# Designing a minibinder against a bacterial response regulator

Our target is a bacterial response regulator, possibly just one domain of the full protein. The site we are looking at is a largely hydrophobic surface, formed by strands together with the neighboring helices and loops, with exposed backbone and a few charged side chains around it.

Here is the target: MNDTTEQETPRRKKVLLIDDEEDFCFFVKLNLEKTGKYEVITTTSGETGLIMASKEHPDLVLLDIIMPDMNGGQVAGLLLDDANTKDIPVLFITAIASRSETQSQDGIIGGRMFIAKPVTAEELEIKIDSVLHE

And here is our starting binder, a helical protein of 93 residues: SENRAFQKVVVLLFNSSPEELAKIFEYVIKEIKEEGGLLSEKEFKEAIEALEEFKKGNLSEKTFIEIFLFLLVETGLFLDLHRKYIEKEERKQ

Backbone model:
């Protein structure tokens, strides 16, 4: 019995994750969608990610810097060059700035521009909400 | 916007040769030293060490770029890089 909740619930924000690690994609999708606030679409390919960004019009792209077929810089550049995607905010993901090595007083490593791996579901939600509500 | 400026800086660094990366990093180090207070003493020493290891070939280009991008966000100097390297190119259109 949930026929009335869709009328009372705001439309979920759509998040595209481009990251070559399938387990991380599954983790992000599962944990963000559980909140009821997000629809998460994922891909492990930068090329597919560009197509998905243009066709699906996500509210945010989460983009891994390290990918085997196309690096994050190439993807970011092509997103900026495409009129359909140039206005979508991008949050980069990095493994190098781990929380244990770069912990700060505010608890947000690398500011609003990065998500550092490993990341908890709670930290991920906080970073995403910060970018989407600016 | 700052997000878009940062995105363009990411593109700049990934399109740079190792020699260009080292030169851009040295510029940023010089700016940090001249302004003072942008990094803790520990963070500054770690930045210098990363540059030295990169020049020795002990750090991959991708790892070095990730460290560099983190440094740029921490200091806010990605805006200075955007002005120096990217706005100049966009004006040549």
């Amino acid at each position: 019995m949930n026929d009335t909740t869709e009328q009372e619930t705001p439309r979920r924000k759509k998040v595209l994750l481009i990251d070559d690690e399938e387990d991380f994609c599954f983790f992000v999708k599962l944990n963000l969608e559980k909140t009821g606030k997000y629809e998460v679409i994922t891909t492990t390919s930068g090329e597919t990610g560009l197509i998905m960004a243009s066709k699906e019009h996500p509210d945010l792209v989460l983009l891994d810097i390290i990918m085997p077929d196309m690096n994050g810089g190439q993807v970011a550049g092509l997103l900026l060059d495409d009129a359909n995607t140039k206005d979508i905010p991008v949050l980069f993901i990095t493994a190098i700035a781990s929380r244990s090595e770069t912990q700060s007083q505010d608890g947000i490593i690398g500011g609003r521009m990065f998500i550092a791996k490993p990341v908890t579901a709670e930290e991920l939600e906080i970073k995403i909400d910060s970018v989407l509500h600016e | 916007s700052e997000n878009r400026a940062f995105q363009k800086v990411v593109v700049l660094l990934f399109n740079s040769s190792p020699e260009e990366l080292a030169k851009i990093f040295e510029y940023v180090i010089k700016e940090i030293k001249e302004e003072g207070g942008l990094l803790s003493e520990k963070e500054f020493k770690e930045a210098i060490e990363a540059l030295e290891e990169f020049k020795k070939g002990n750090l991959s280009e991708k790892t070095f770029i990730e460290i560099f991008l983190f440094l740029l966000v921490e200091t806010g100097l990605f805006l200075d890089l955007h002005r120096k390297y990217i706005e100049k190119e966009e004006r040549k259109q």

Two binder helices meet the site. On helix 1, F6, V10, V11 and F14 cover a patch that includes the target's A76, F92 and M113, while N3 and Q7 form hydrogen bonds to target backbone. On helix 4, L69, F70 and V73 gather around the target's F114.

Every structure and binding effect here comes from computation, not measurement. A script chooses the edits and applies them to the best binder so far, which we will call the template.

## 1. V10E+V73N

We begin with V10E+V73N, and its predicted consequence for complex formation is a large loss. In the template, V10 rests on the target's F92, and V73 on the target's M113 and F114. With both replaced, the binder has no reliable modeled position. Burying a charge and a polar amide against oily side chains is probably costly, though we cannot divide the blame between them. We keep both valines.

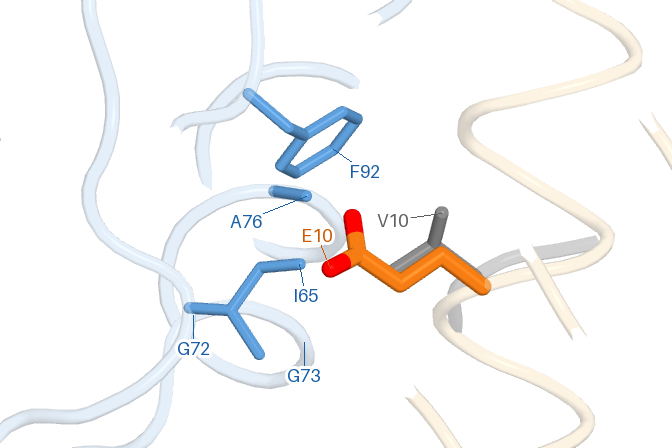
V10E laid onto the template's pose near the target's I65, A76 and F92, with the old side chain gray, the new one orange and target residues blue. Dashes in these pictures mark polar contacts in a single prediction; the discussion ignores those that don't recur across predictions.

## 2. F70M

For F70M, the computed call is no real difference. The binder's phenylalanine lies against the target's I109, G110 and F114. Methionine keeps F114 and exchanges the other two for I96. One set of nonpolar contacts seems to substitute for another, and the template stays as it is.

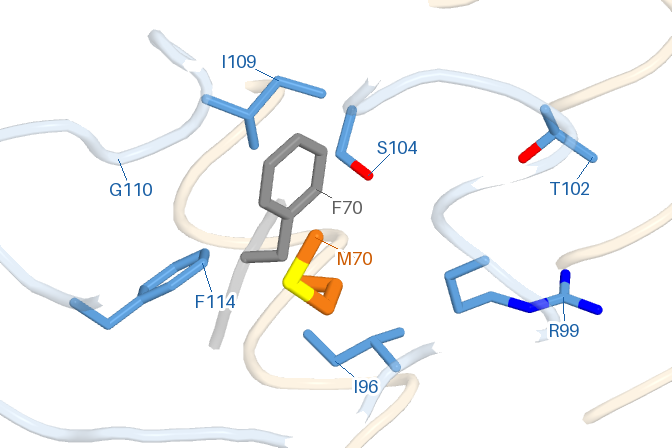
F70M with the target's I96, I109, G110 and F114.

## 3. K8M

Relative to the template, K8M makes the predicted interaction neither stronger nor weaker. Lysine leans on the target's L80, reminding us that much of its side chain is hydrocarbon. Methionine only grazes that leucine, and the binder's R4 loses its own contact there. A more hydrophobic residue does not automatically pack more closely, and K8 stays.

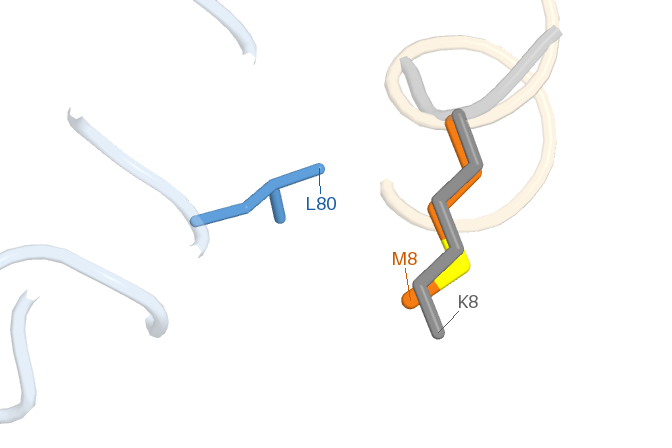
K8M beside the target's L80.

## 4. E66L

Next is E66L, whose expected effect on binding is essentially null. The glutamate touches the target's T94 and forms a hydrogen bond with it. Leucine gives that up and settles among the target's I65, I66 and I96, while the binder's F78 reaches the target's M113. The new packing may simply offset the lost polar interaction. We keep E66.

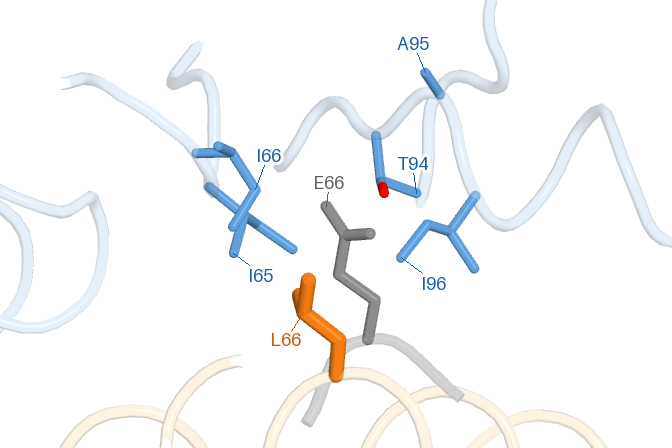
E66L among the target's I65, I66, T94 and I96.

## 5. F6Q

When F6Q is modeled, the complex is destabilized. Consider where this helix 1 ring sits: against the target's F92, M113 and F114, two aromatics and a methionine. With glutamine, no dependable binding arrangement emerges. A polar amide is presumably a poor replacement for a broad nonpolar ring in that company, and F6 remains.

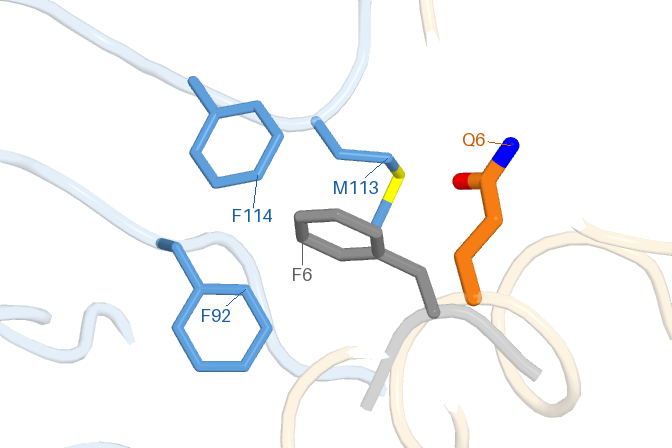
F6Q with the target's F92, M113 and F114.

## 6. F6M+V11S

What happens to predicted binding with F6M+V11S is that it goes down. We remove the same ring, along with a valine that covers the target's A76 and G77. The binder's placement again becomes uncertain, so we have no new contacts to read. Losing the aromatic shape, putting a hydroxyl on a nonpolar patch, or both could be responsible. Neither edit is kept.

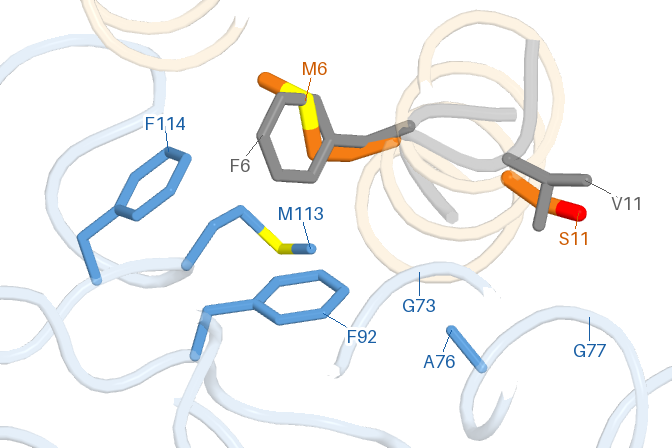
F6M+V11S with the target's A76, G77, F92, M113 and F114.

## 7. F70R

Now take F70R and its computed consequence for the complex: little difference. Like methionine before it, arginine lies against the target's I96 and F114 and lets go of I109 and G110. Its hydrocarbon stem can plausibly do the packing while the charged tip stays in water. The template is unchanged.

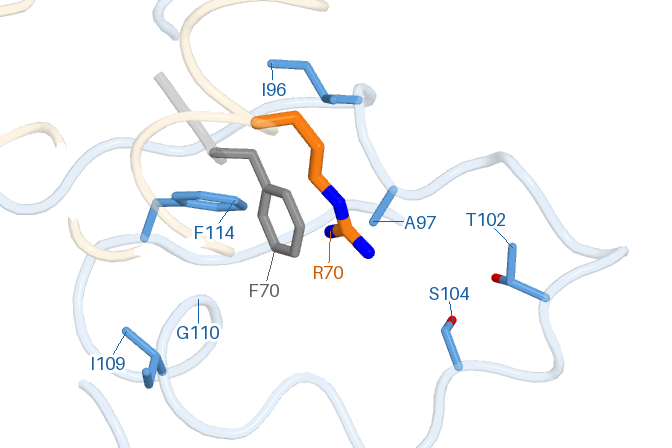
F70R near the target's I96, I109, G110 and F114.

## 8. V73A

On V73A, the prediction comes out better. Alanine touches the same target residues as valine, M113 and F114. Elsewhere, the binder's F78 gains contact with the target's M113, and the binder's F70 leaves the target's I109. A reasonable inference is that the smaller side chain lets helix 4 settle more comfortably while keeping the contact nonpolar. V73A enters the template.

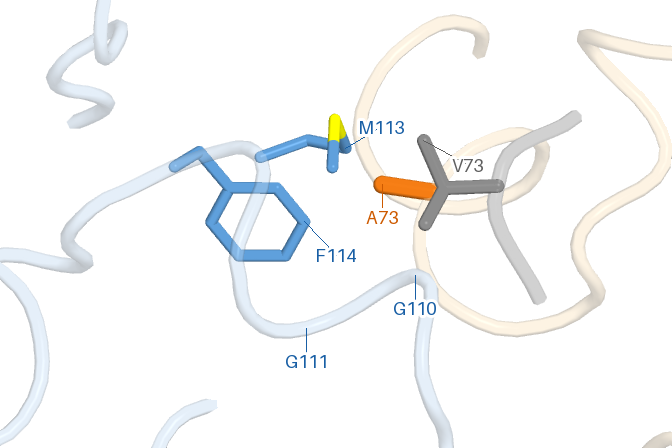
V73A beside the target's G110, M113 and F114.

## 9. E74A

Compared with this new template, E74A leaves the modeled interaction about as strong as before. Neither glutamate nor alanine holds a lasting contact with the target from this helix 4 position, so there seems to be little to lose or gain in this setting. E74 stays.

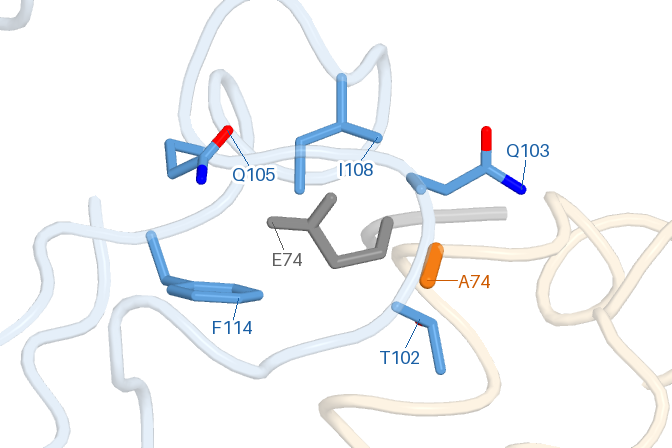
E74A with the target's T102, Q103, Q105 and I108.

## 10. F70V

The predicted effect of F70V on binding is favorable. In the current template, the phenylalanine touches only the target's F114. Valine keeps that contact and adds T94 and I96, and the binder's E74 gains a hydrogen bond to the target's S98.

Remember that methionine and arginine also reach the target's I96 without benefit, so that contact alone is unlikely to be the answer. Valine's compact, branched shape may fit better, although it also has A73 nearby, which those designs lack. We carry F70V forward.

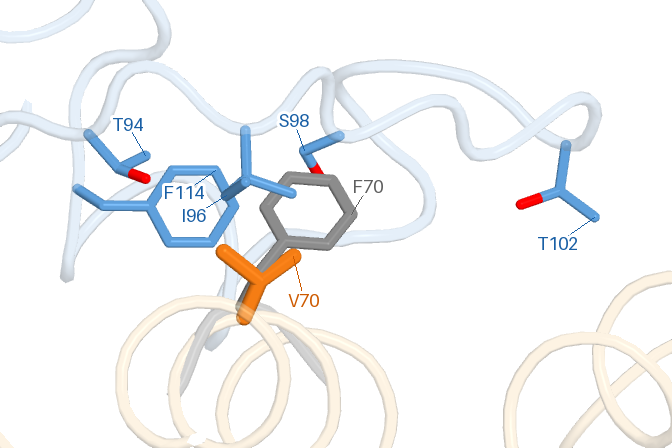
F70V with the target's T94, I96, S98 and F114.

## 11. Q7R

Model Q7R, and the stability of the complex is largely unaffected. Glutamine forms a hydrogen bond to the backbone of the target's A76 and rests on L80 and V90. Arginine keeps that packing, adds the target's F92, and bonds instead to the backbone of K86 and I88. Farther away, the backbones of the binder's L38 and E74 bond to the target's R99. These additions bring no clear gain, for reasons the contacts do not reveal. We keep Q7.

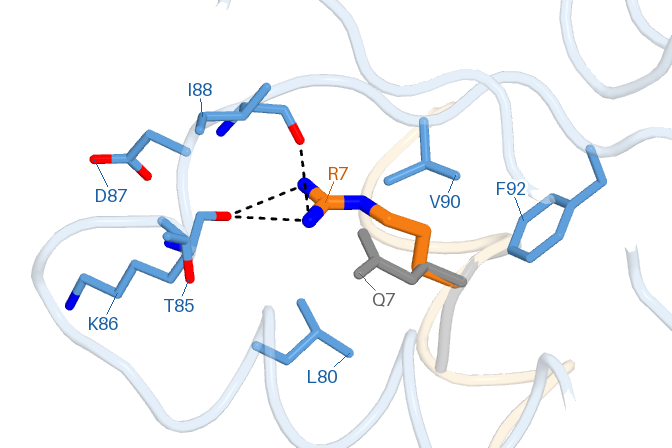
Q7R among the target's L80, K86, I88, V90 and F92.

## 12. N3M

With N3M, expected binding goes up. Near the start of helix 1, asparagine touches the target's P89 and forms a hydrogen bond to the backbone of V90. Methionine cannot donate that side-chain bond, but it spreads across the target's P89, V90, L91, M113 and V131. Covering this hydrophobic patch apparently outweighs both the bond and a lost contact between the binder's R4 and the target's L80. N3M joins the template.

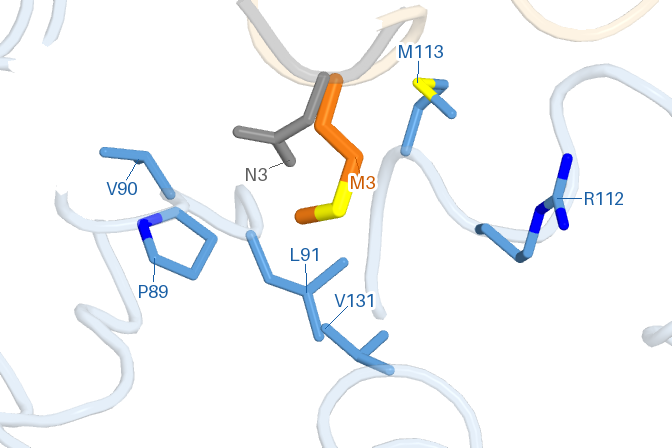
N3M with the target's P89, V90, L91, M113 and V131.

## 13. R4V+Q7D

For complex formation, R4V+Q7D means a predicted loss. The binder's R4 forms a salt bridge with the target's D87, whereas valine merely brushes the target's L80. At position 7, aspartate still touches the target's L80 and F92 but loses V90 and the hydrogen bond to A76. Unlike glutamine or arginine, a carboxylate has no hydrogen to offer a backbone carbonyl.

The binder's M3, V11 and E66 also shed some packing. Either edit could account for the decline, and we leave both behind.

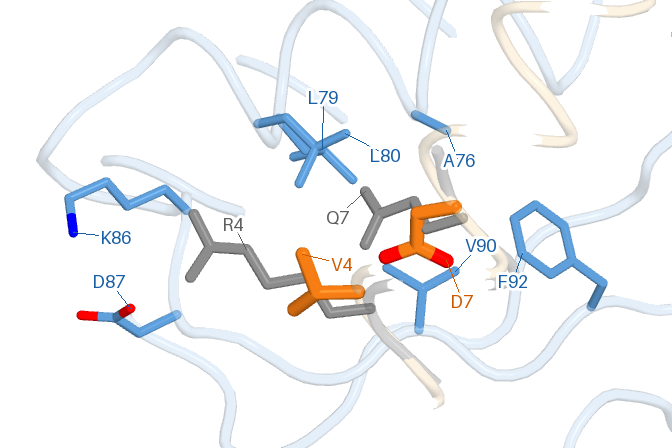
R4V+Q7D with the target's A76, L80, D87, V90 and F92.

## 14. F6M+K42R

The computed verdict on F6M+K42R is far worse. Position 42, on helix 3, has no persistent target contact with either side chain. At position 6, methionine retains the target's F92 and M113 and even adds F114. Meanwhile, the binder's E66 loses the target's I65, and the binder's A73 loses the target's M113.

Those changes hardly explain so large a drop. We may suspect the missing ring, since the earlier designs without it also suffer, but this pair does not isolate F6M. The template stands.

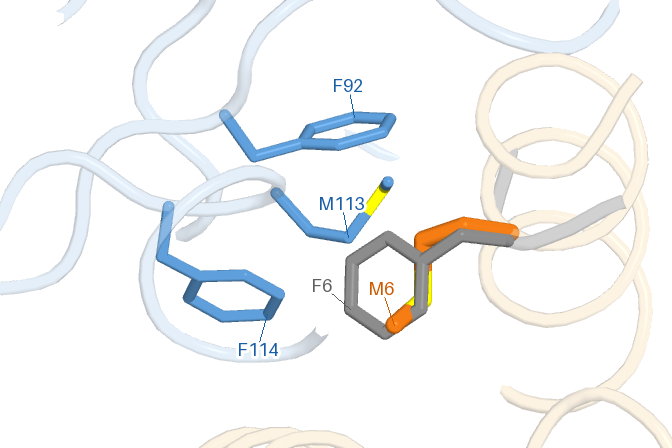
F6M beside the target's F92, M113 and F114.

## 15. S40T

Against the template, S40T neither strengthens nor weakens the predicted interaction appreciably. This edit adds a methyl group in a binder loop, and neither serine nor threonine keeps in touch with the target. We do not adopt this design.

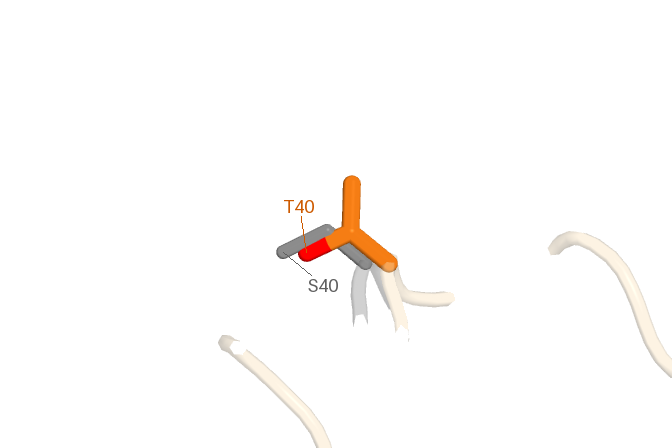
S40T, with no target residue near enough to be drawn.

## 16. S40T+K62D

For S40T+K62D, the modeled effect on binding is favorable. Position 40 still makes no stable contact, and position 62 on helix 4 touches the target's I66 as either lysine or aspartate. The gains appear elsewhere: the binder's L38 and E74 form backbone hydrogen bonds to the target's R99, and E74 also lies against it.

Because S40T alone changes little, the evidence points to K62D, by itself or together with the threonine. The mechanism is unclear, especially as similar bonds to the target's R99 accompany Q7R without benefit. Both edits are kept.

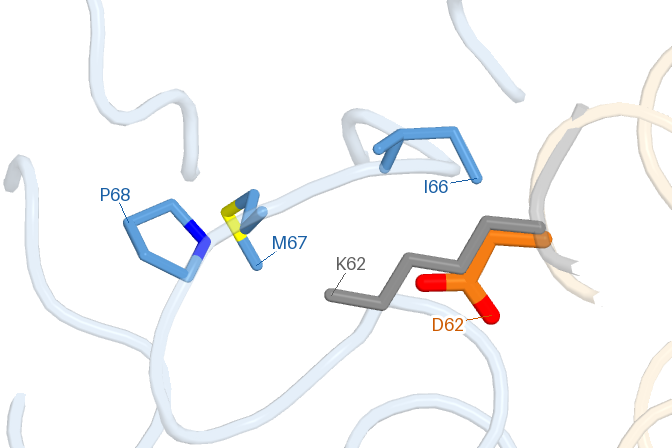
K62D with the target's I66, M67 and P68.

## The resulting binder

Our best design carries N3M+S40T+K62D+F70V+V73A. It is predicted to bind far better than the starting binder, and its interface is modeled with confidence.

Here is its sequence: SEMRAFQKVVVLLFNSSPEELAKIFEYVIKEIKEEGGLLTEKEFKEAIEALEEFKKGNLSEDTFIEIFLVLLAETGLFLDLHRKYIEKEERKQ

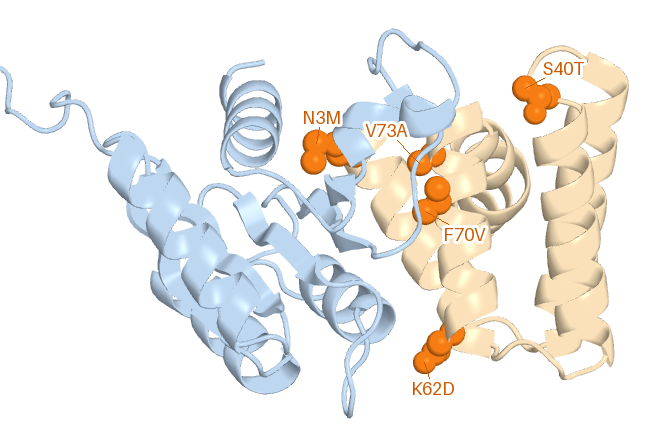
The whole final complex, with the target pale blue, the binder pale orange and the side chains that differ from the start as orange spheres.

## What this target wants from a binder

On helix 1, the predictions favor a hydrophobic face: methionine at 3 reaching toward the target's L91 and V131, and phenylalanine at 6 against the target's F92 and M113. The binder's V10, V11 and F14 continue that face. Alongside it, position 7 suits a long hydrogen bond donor, glutamine or arginine, and the binder's E2 and R4 pair with the target's R112 and D87, respectively.

On helix 4, they favor compact nonpolar side chains: valine at 70 against the target's T94 and I96, and alanine at 73 against M113 and F114. Binder position 66 accepts glutamate or leucine, and aspartate at 62 is favored in the company of threonine at 40. Around these, the binder's F78 covers the target's I109 and M113, and the binder's E43 and E74 form salt bridges with the target's R99.

Finally, the predictions warn us against replacing the binder's F6, making positions 10 and 73 polar together, and giving up the salt bridge at 4 along with the donor at 7. They favor keeping the center nonpolar and matching each side chain's size to the room available.